A phenylalanine projected from a helix of the target, a bacterial DUF4188 domain-containing protein, in the middle of a largely hydrophobic site. Tryptophans lay to one side of it, prolines and an arginine followed along the helix, and neighbouring strands added aliphatic side chains. A helical minibinder of 77 residues was modelled against this surface.

Target sequence: MGKSIFGGRYTVEDREQDIVVFLIGMRVNKWWAVHQWWPVFTAMPPMIRELYTNPELGFLSLETTVNLRTILMVQYWRSFEDLTAYARGPEHLKAWRRFYQAVGKTNAVGIYHETYIVRGGQFEAVYGNMPKFGLAKARGHAPITTRTDSAAQRVRA

Starting binder sequence: NLISHPIAGFIAFYLITQYAENKDIFHRSMEAYDLIMAGPEKLKEAIEKLIEILEEINNEESRKQAPILRKELEKLN

Predicted complex (target, then binder):
């Protein structure tokens, strides 16, 4: 059982709406200090559960990659207002409490985030022989046509 | 004192995030995560659930992860 691969070239279906791209994650700076970074790591799954079970929050989708030290999540949100409202929510505040306790006392773990508010049409994407991925998971998935064949055609000025 | 196994936690997190659109895999992976957090007495059950999920998926990555968990399971016996 694997992800379905869509042969050929695809792009994002809904290009008219604004989108918020939110990069967030953590880095394990000292492997041996499990008791310092584990509470930060374990705060993430309950938040992900909340996002996927409550679509009214404005979360659209995520992509995640993990290497030996770093977790990177790319989240797609409907609006900055929805993202900031969630950031003030109880699960997120609980996660920040755990992080504050850990990071304020040690450098064994780091966290980071970056937020990009992108106006509709101010982006483009192409997917070749890919499963539904990234922005196309958030905003839909459509075959490339003669009207969307180039990056310039996919971006509106 | 709740001590969780980091390897099982990372694999549960991988499944939760990579298969979030598959409701069955997502919920089963969250259940395994909840077992990890419940304490060391539930860790064996959590690892068994994760192995079952990985073997059902049976792609290149899951075939790499399942033996890792089987090795960890043996340490708990």
């Amino acid at each position: 059982m694997g992800k379905s691969i869509f042969g050929g070239r695809y792009t994002v279906e809904d290009r008219e709406q604004d989108i918020v791209v939110f990069l967030i994650g953590m880095r394990v700076n000292k492997w041996w200090a499990v008791h310092q970074w584990w509470p930060v790591f374990t705060a993430m799954p309950p938040m992900i559960r909340e996002l996927y079970t409550n679509p009214e929050l404005g979360f659209l989708s995520l992509e995640t990659t993990v290497n030996l030290r770093t977790i990177l999540m790319v989240q797609y949100w409907r609006s900055f207002e929805d993202l900031t409202a969630y950031a003030r929510g109880p699960e997120h505040l609980k996660a920040w409490r755990r992080f504050y306790q850990a990071v304020g006392k040690t450098n064994a773990v780091g966290i980071y985030h970056e937020t990009y508010i992108v106006r509709g049409g101010q982006f483009e994407a192409v997917y070749g022989n890919m499963p539904k991925f990234g922005l196309a998971k958030a905003r839909g998935h459509a075959p490339i046509t003669t009207r969307t064949d180039s990056a310039a055609q996919r971006v509106r000025a | 004192n709740l001590i969780s196994h980091p390897i099982a936690g990372f694999i549960a997190f991988y499944l939760i995030t990579q298969y979030a659109e598959n409701k069955d895999i997502f919920h089963r992976s969250m259940e395994a995560y909840d077992l990890i957090m419940a304490g060391p007495e539930k860790l064996k059950e959590a690892i068994e659930k994760l192995i079952e999920i990985l073997e059902e998926i049976n792609n290149e990555e899951s075939r790499k992860q399942a033996p890792i968990l089987r090795k960890e399971l043996e340490k708990l016996n």

Every complex described here was a computed structure, and each effect on binding was estimated from its modelled interface rather than measured. Each mutation was made in the incumbent, the best binder so far, and compared with it.

## Trial 1: p.Ile57Val

Ile57, in the binder's third helix, formed a backbone-to-backbone hydrogen bond with the target's Met1. Shortening it by p.Ile57Val was predicted to be tolerated, and the starting design remained the incumbent. Valine kept the hydrogen bond, which presumably had little need of the lost side-chain carbon.

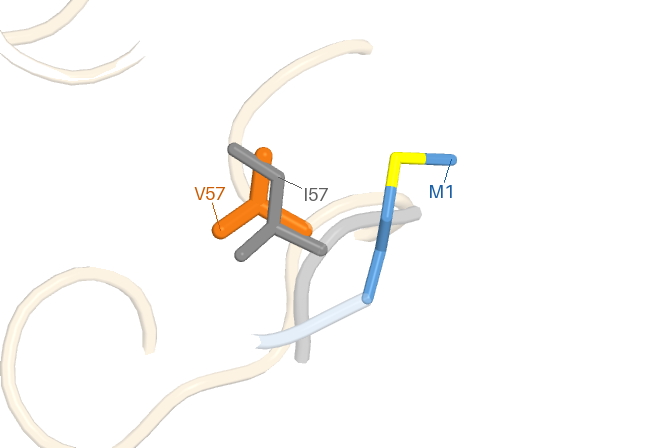
The p.Ile57Val mutation beside target Met1, with the old side chain in gray, the new one in orange and the target in blue. Here and below, any dashes link polar atoms that lie close in one sampled model; the text counts only contacts that most of the models share.

## Trial 2: p.Glu21Ala

The mutation p.Glu21Ala truncated a binder loop residue that lay against the target's Lys137 and formed a salt bridge with it. The modelled interaction got weaker. Alanine made no lasting contact with the target, suggesting that the glutamate's charge, reach or both had been useful.

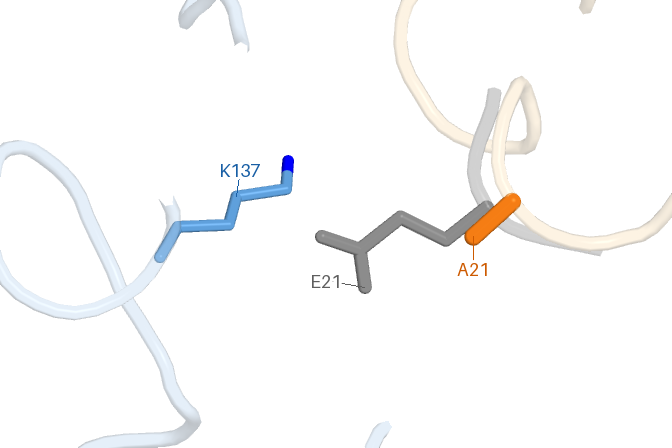
The p.Glu21Ala mutation with target Lys137.

## Trial 3: p.Asn22Asp

Next along the binder loop, Asn22 only grazed the target's Met1. Introducing a negative charge through p.Asn22Asp left predicted binding essentially unchanged, and the mutation was not kept. The similarly shaped aspartate stayed just as peripheral, apparently with no partner for its charge.

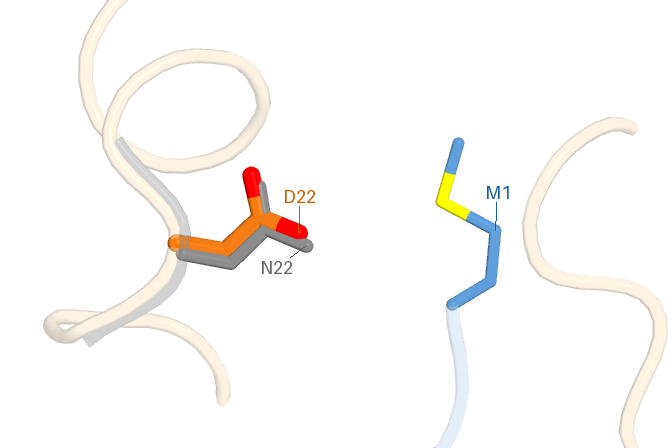
The p.Asn22Asp mutation with target Met1.

## Trial 4: p.Glu21Ile

With p.Glu21Ile, a branched hydrocarbon replaced the glutamate paired with target Lys137. This was predicted to be severely damaging. Isoleucine scarcely reached the lysine, and binder Phe26 lost touch with target Ile48, although binder Ile36 met target Trp38. Since alanine had also removed the salt bridge at less cost, branching close to the backbone may have strained the loop as well.

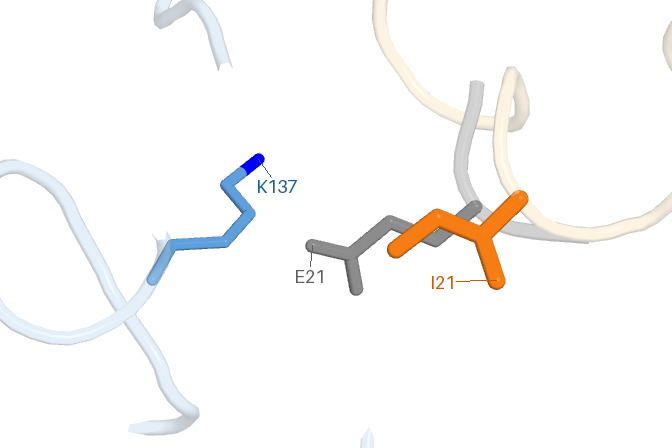
The p.Glu21Ile mutation with target Lys137.

## Trial 5: p.Glu21Trp

The same partner of target Lys137 became a large aromatic residue in p.Glu21Trp. Binding was predicted to weaken greatly. The tryptophan lay against the target's Gly2 and Lys3 instead, while binder Pro6 picked up target Trp38. These contacts seemed a poor exchange for the ion pair, and the bulky ring may have been hard to accommodate.

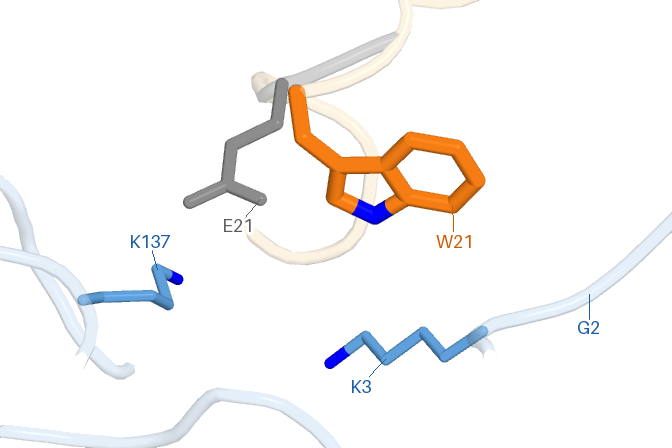
The p.Glu21Trp mutation with target Gly2, Lys3 and Lys137.

## Trial 6: p.Met37Ser

Met37, in the binder's second helix, rested on the target's Thr42. Its replacement in p.Met37Ser was predicted to weaken binding. Serine held no stable contact, probably because it was too short to span the gap. New contacts from binder Phe10 to target Ile71 and from binder Ile36 to target Trp38 did not make up the difference.

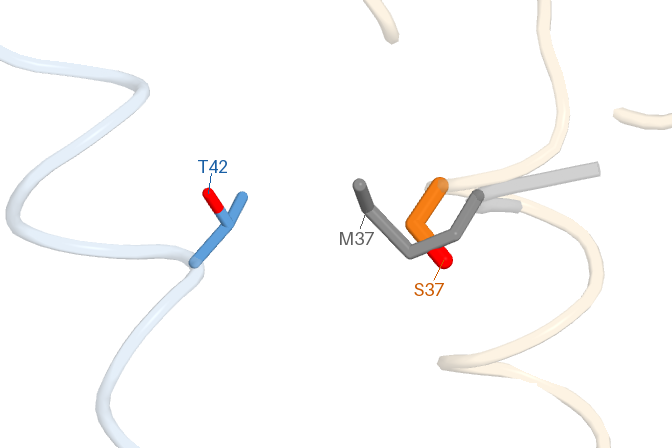
The p.Met37Ser mutation with target Thr42.

## Trial 7: p.Phe13Leu

From the binder's first helix, Phe13 reached between the target's helical residues Phe41, Met44, Pro45 and Ile48 and its strand residues Thr64, Val66 and Ile71. With p.Phe13Leu, the modelled interaction became weaker. Leucine retained only Phe41 and Ile71. Binder Glu21 and Phe26 also lost their packing against target Lys137 and Ile48, respectively, while binder Phe10 and Ile36 gained target Ile71 and Trp38. Hydrophobicity alone appeared insufficient in a pocket that the broader ring had spanned.

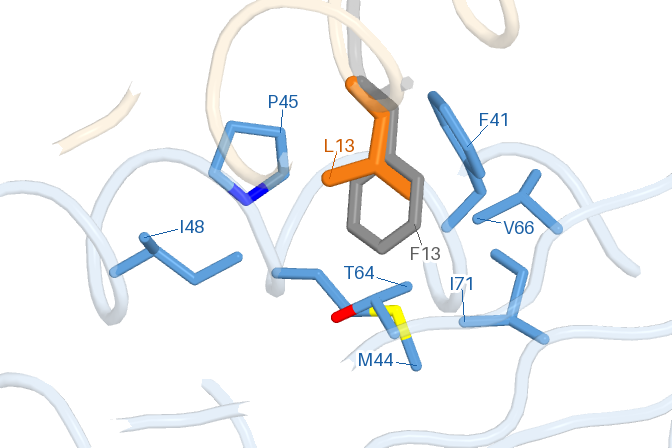
The p.Phe13Leu mutation among target Phe41, Met44, Pro45, Ile48, Thr64, Val66 and Ile71.

## Trial 8: p.Tyr33Leu

Tyr33, in the binder's second helix, covered the target's Thr42, Pro45 and Pro46 and hydrogen-bonded to the Thr42 backbone. The mutation p.Tyr33Leu, which removed both ring and hydroxyl, was predicted to be highly damaging. Leucine touched target Phe41 and Pro45, leaving Thr42 and Pro46 behind. Farther away, binder Glu21 lost its packing and salt bridge with target Lys137, and binder Phe26 left target Ile48, while binder Pro6, Phe10 and Ile36 found new contacts. Such scattered changes suggested that the binder sat differently without the ring.

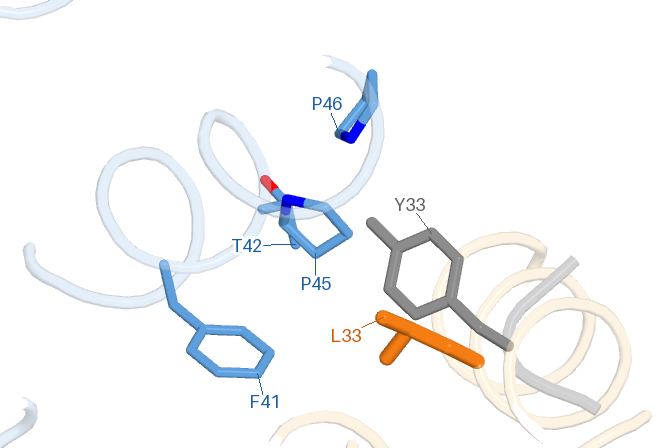
The p.Tyr33Leu mutation with target Phe41, Thr42, Pro45 and Pro46.

## Trial 9: p.Asn59Tyr

The mutation p.Asn59Tyr enlarged a binder loop residue that had merely brushed the target's Met1. It was predicted to be damaging. Tyrosine found no consistent partner on the target, although binder Tyr19 now touched target Lys3. The contacts did not explain the decline.

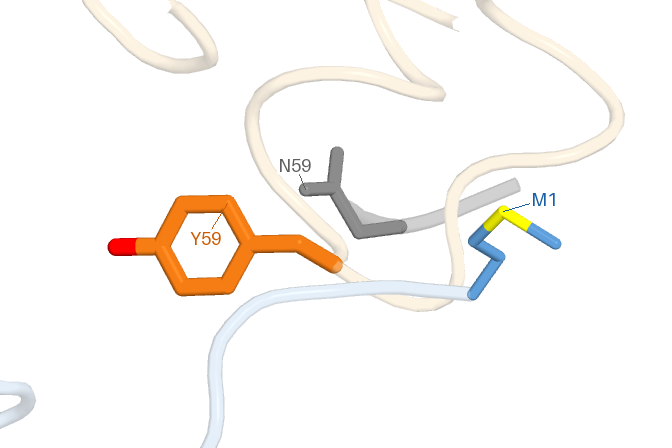
The p.Asn59Tyr mutation with target Met1.

## Trial 10: p.Asp34Trp

Asp34, in the binder's second helix, formed a salt bridge with the target's Arg49, and p.Asp34Trp put a bulky, neutral ring in its place. The modelled interaction got much weaker. No reliable arrangement of the complex emerged, so new contacts could not be assigned. Loss of the charge pair, crowding or both were plausible causes.

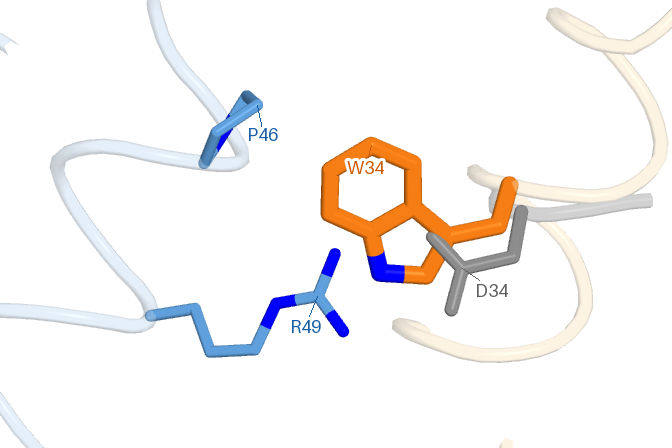
The p.Asp34Trp variant laid onto the incumbent's pose, with target Pro46 and Arg49.

## Trial 11: p.Phe13Ile

In p.Phe13Ile, a β-branched side chain replaced the binder ring lodged between the target's Phe41 helix and the adjoining strands. This was predicted to weaken binding sharply, and the binder could no longer be placed with any certainty. Like leucine, isoleucine lacked the ring's breadth, and its branch near the backbone may have fitted the helix and pocket still less well.

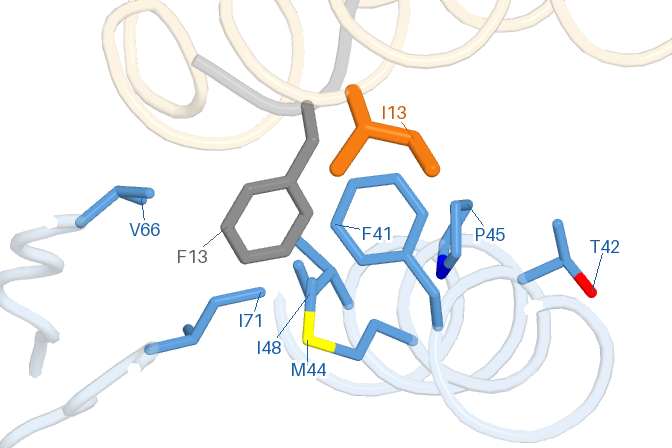
The p.Phe13Ile mutation among target Phe41, Thr42, Met44, Pro45, Ile48, Val66 and Ile71.

## Trial 12: p.Tyr33Arg

The mutation p.Tyr33Arg exchanged the tyrosine over target Thr42, Pro45 and Pro46 for a flexible, positively charged residue. The prediction was of a far weaker interaction, with a binding geometry too uncertain to interpret. Arginine was probably a poor cover for the nonpolar prolines, and the target's nearby Arg49 may have repelled it.

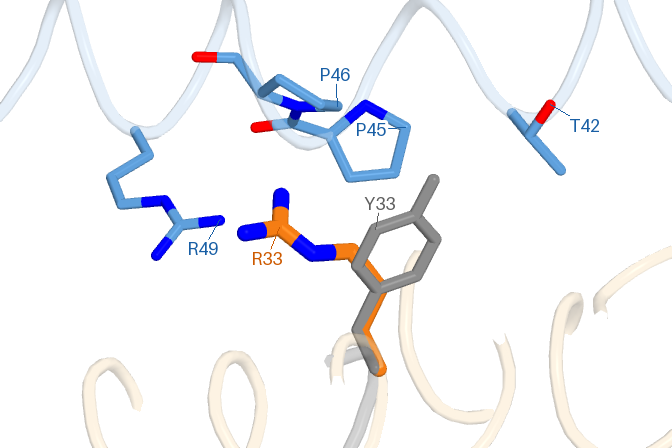
The p.Tyr33Arg variant laid onto the incumbent's pose, with target Thr42, Pro45, Pro46 and Arg49.

## Trial 13: p.Tyr33Phe

With p.Tyr33Phe, the same binder residue kept its ring and gave up the hydroxyl that bonded to the backbone of target Thr42. The mutation was predicted to be advantageous, and this variant became the incumbent. Phenylalanine still covered target Thr42, Pro45 and Pro46 without the hydrogen bond. Taken with the leucine and arginine results, this pointed to the aromatic face, a good match for proline rings, as the valuable feature. The hydroxyl's bond may not have repaid the cost of removing it from water.

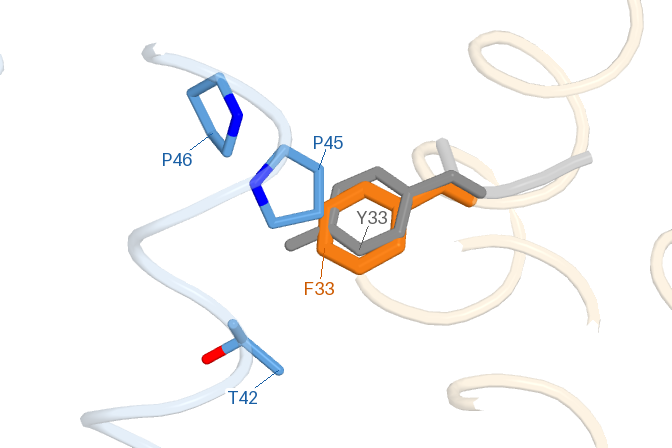
The p.Tyr33Phe mutation with target Thr42, Pro45 and Pro46.

## Trial 14: p.Pro6Ile

Pro6, early in the binder's first helix, touched the target's Trp37. When p.Pro6Ile was added to the Phe33 design, the modelled interaction got stronger, and both mutations were carried forward. Isoleucine reached target Val34 and Trp38 as well as Trp37. Binder Leu2 also settled against Val34, while binder Ile57 lost its backbone hydrogen bond to target Met1. Fuller coverage of the hydrophobic patch was the likely benefit, perhaps helped by a more regular helix without proline.

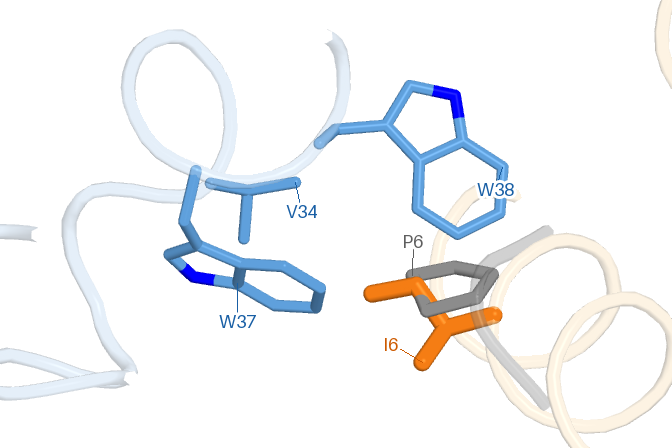
The p.Pro6Ile mutation with target Val34, Trp37 and Trp38.

## Trial 15: p.Met30Val

Met30, in the binder's second helix, stretched across the target's Pro45 and Arg49. The mutation p.Met30Val was predicted to weaken binding relative to the new incumbent. Valine kept Arg49 but lost Pro45, and the return of the backbone bond between binder Ile57 and target Met1 did not compensate. The position seemed to benefit from methionine's length and flexibility.

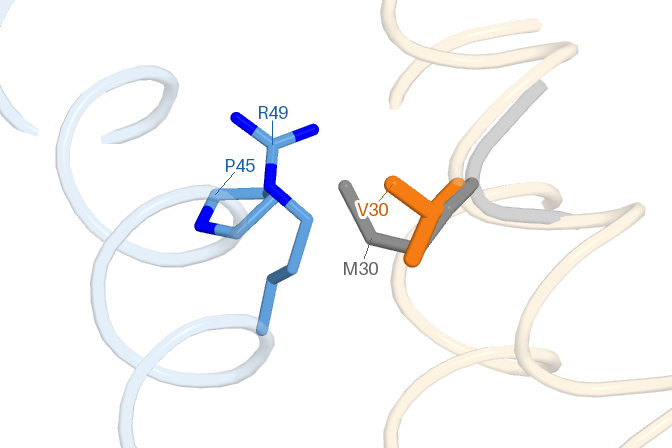
The p.Met30Val mutation with target Pro45 and Arg49.

## Trial 16: p.Ile57Val

The mutation p.Ile57Val recurred, now in an incumbent whose Ile57 leaned on target Met1 without a hydrogen bond. Once again it was predicted to be tolerated and was not adopted. Valine traded that packing for the backbone-to-backbone bond, suggesting that the manner of contact with the target's amino terminus mattered little.

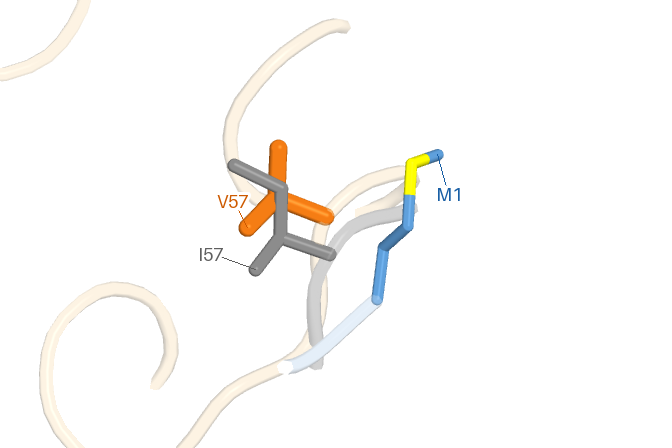
The p.Ile57Val mutation with target Met1.

## Trial 17: p.Leu2Thr

Leu2, at the start of the binder's first helix, lay against target Val34, and p.Leu2Thr made it smaller and more polar. The modelled interaction held about level, so the incumbent stood. Threonine only skimmed Val34, implying that this contact at the rim contributed little.

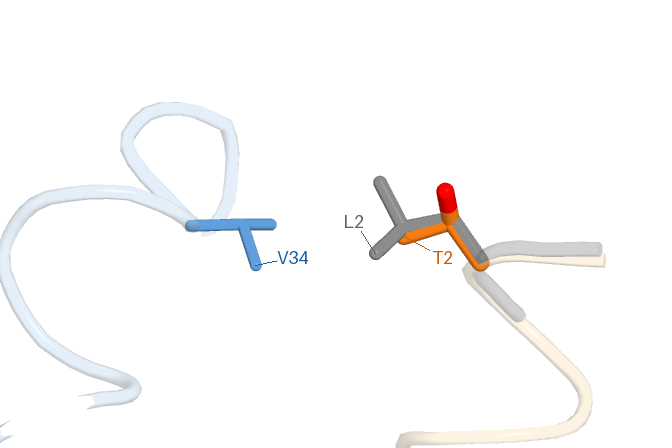
The p.Leu2Thr mutation with target Val34.

## Trial 18: p.Phe13Gln

In the incumbent, Phe13 contacted the target's Phe41, Met44, Pro45, Thr64, Val66 and Ile71. Substituting a polar amide through p.Phe13Gln was predicted to be very damaging. Glutamine kept the helical partners Phe41, Met44 and Pro45 but lost those on the strands. It apparently could not bridge the pocket, and placing an amide in such nonpolar surroundings probably added a penalty.

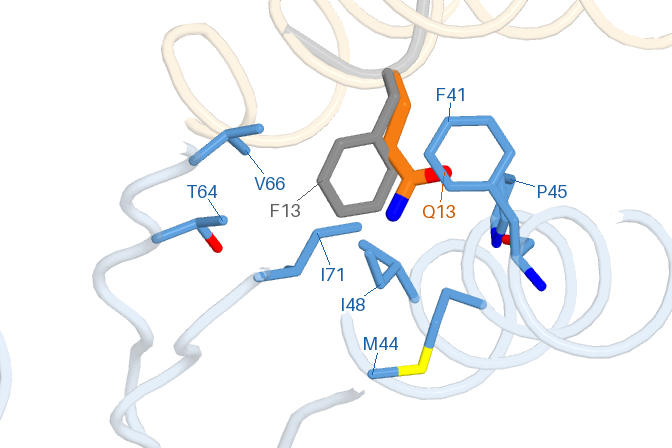
The p.Phe13Gln mutation among target Phe41, Met44, Pro45, Ile48, Thr64, Val66 and Ile71.

## Trial 19: p.Ile6Lys

The mutation p.Ile6Lys placed a charged side chain where the binder's isoleucine met target Val34, Trp37 and Trp38. Predicted binding weakened, and isoleucine was retained. Lysine touched the same residues, and binder Glu21 gained packing against target Lys137, so the contacts alone did not account for the result. A flexible, charged chain may simply have been costlier to hold against this hydrophobic patch.

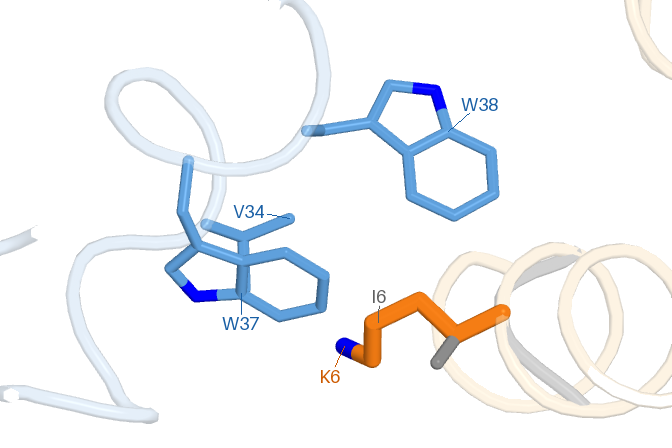
The p.Ile6Lys mutation with target Val34, Trp37 and Trp38.

## The resulting design and the target's preferences

The best design overall was p.Pro6Ile + p.Tyr33Phe. Its interface was modelled with confidence, and it was predicted to bind much more strongly than the starting design.

Final binder sequence: NLISHIIAGFIAFYLITQYAENKDIFHRSMEAFDLIMAGPEKLKEAIEKLIEILEEINNEESRKQAPILRKELEKLN

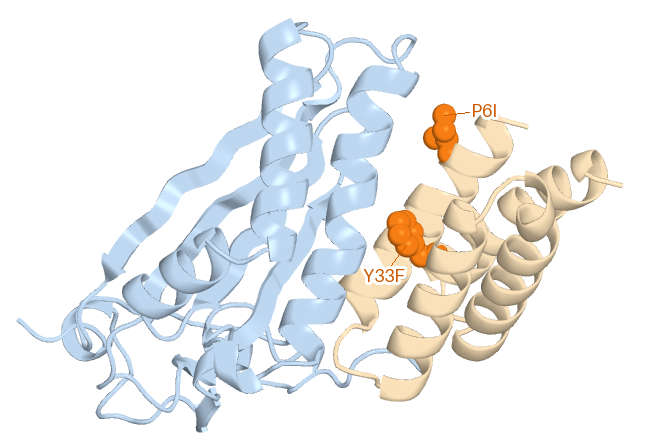
The whole final complex, with the target in pale blue, the binder in pale orange and the side chains changed by p.Pro6Ile + p.Tyr33Phe as orange spheres.

The predictions favored an interface carried by the binder's first two helices and anchored by aromatic rings: Phe13 in the pocket beside target Phe41, and Phe33, without a hydroxyl, over target Thr42, Pro45 and Pro46. Around these they favored hydrophobic side chains with enough reach, namely Ile6 on target Val34, Trp37 and Trp38, Met30 across target Pro45 and Arg49, and Met37 on target Thr42. The binder's acidic Glu21 and Asp34, paired with target Lys137 and Arg49, were preferred to every replacement tried.

The modest changes made at binder positions 2, 22 and 57 had little computed effect. The models argued against aliphatic or polar substitutes for the anchoring rings, shorter replacements for the methionines, proline or lysine at position 6, tyrosine at position 59, and the loss of either acid, especially to a bulky hydrophobic residue.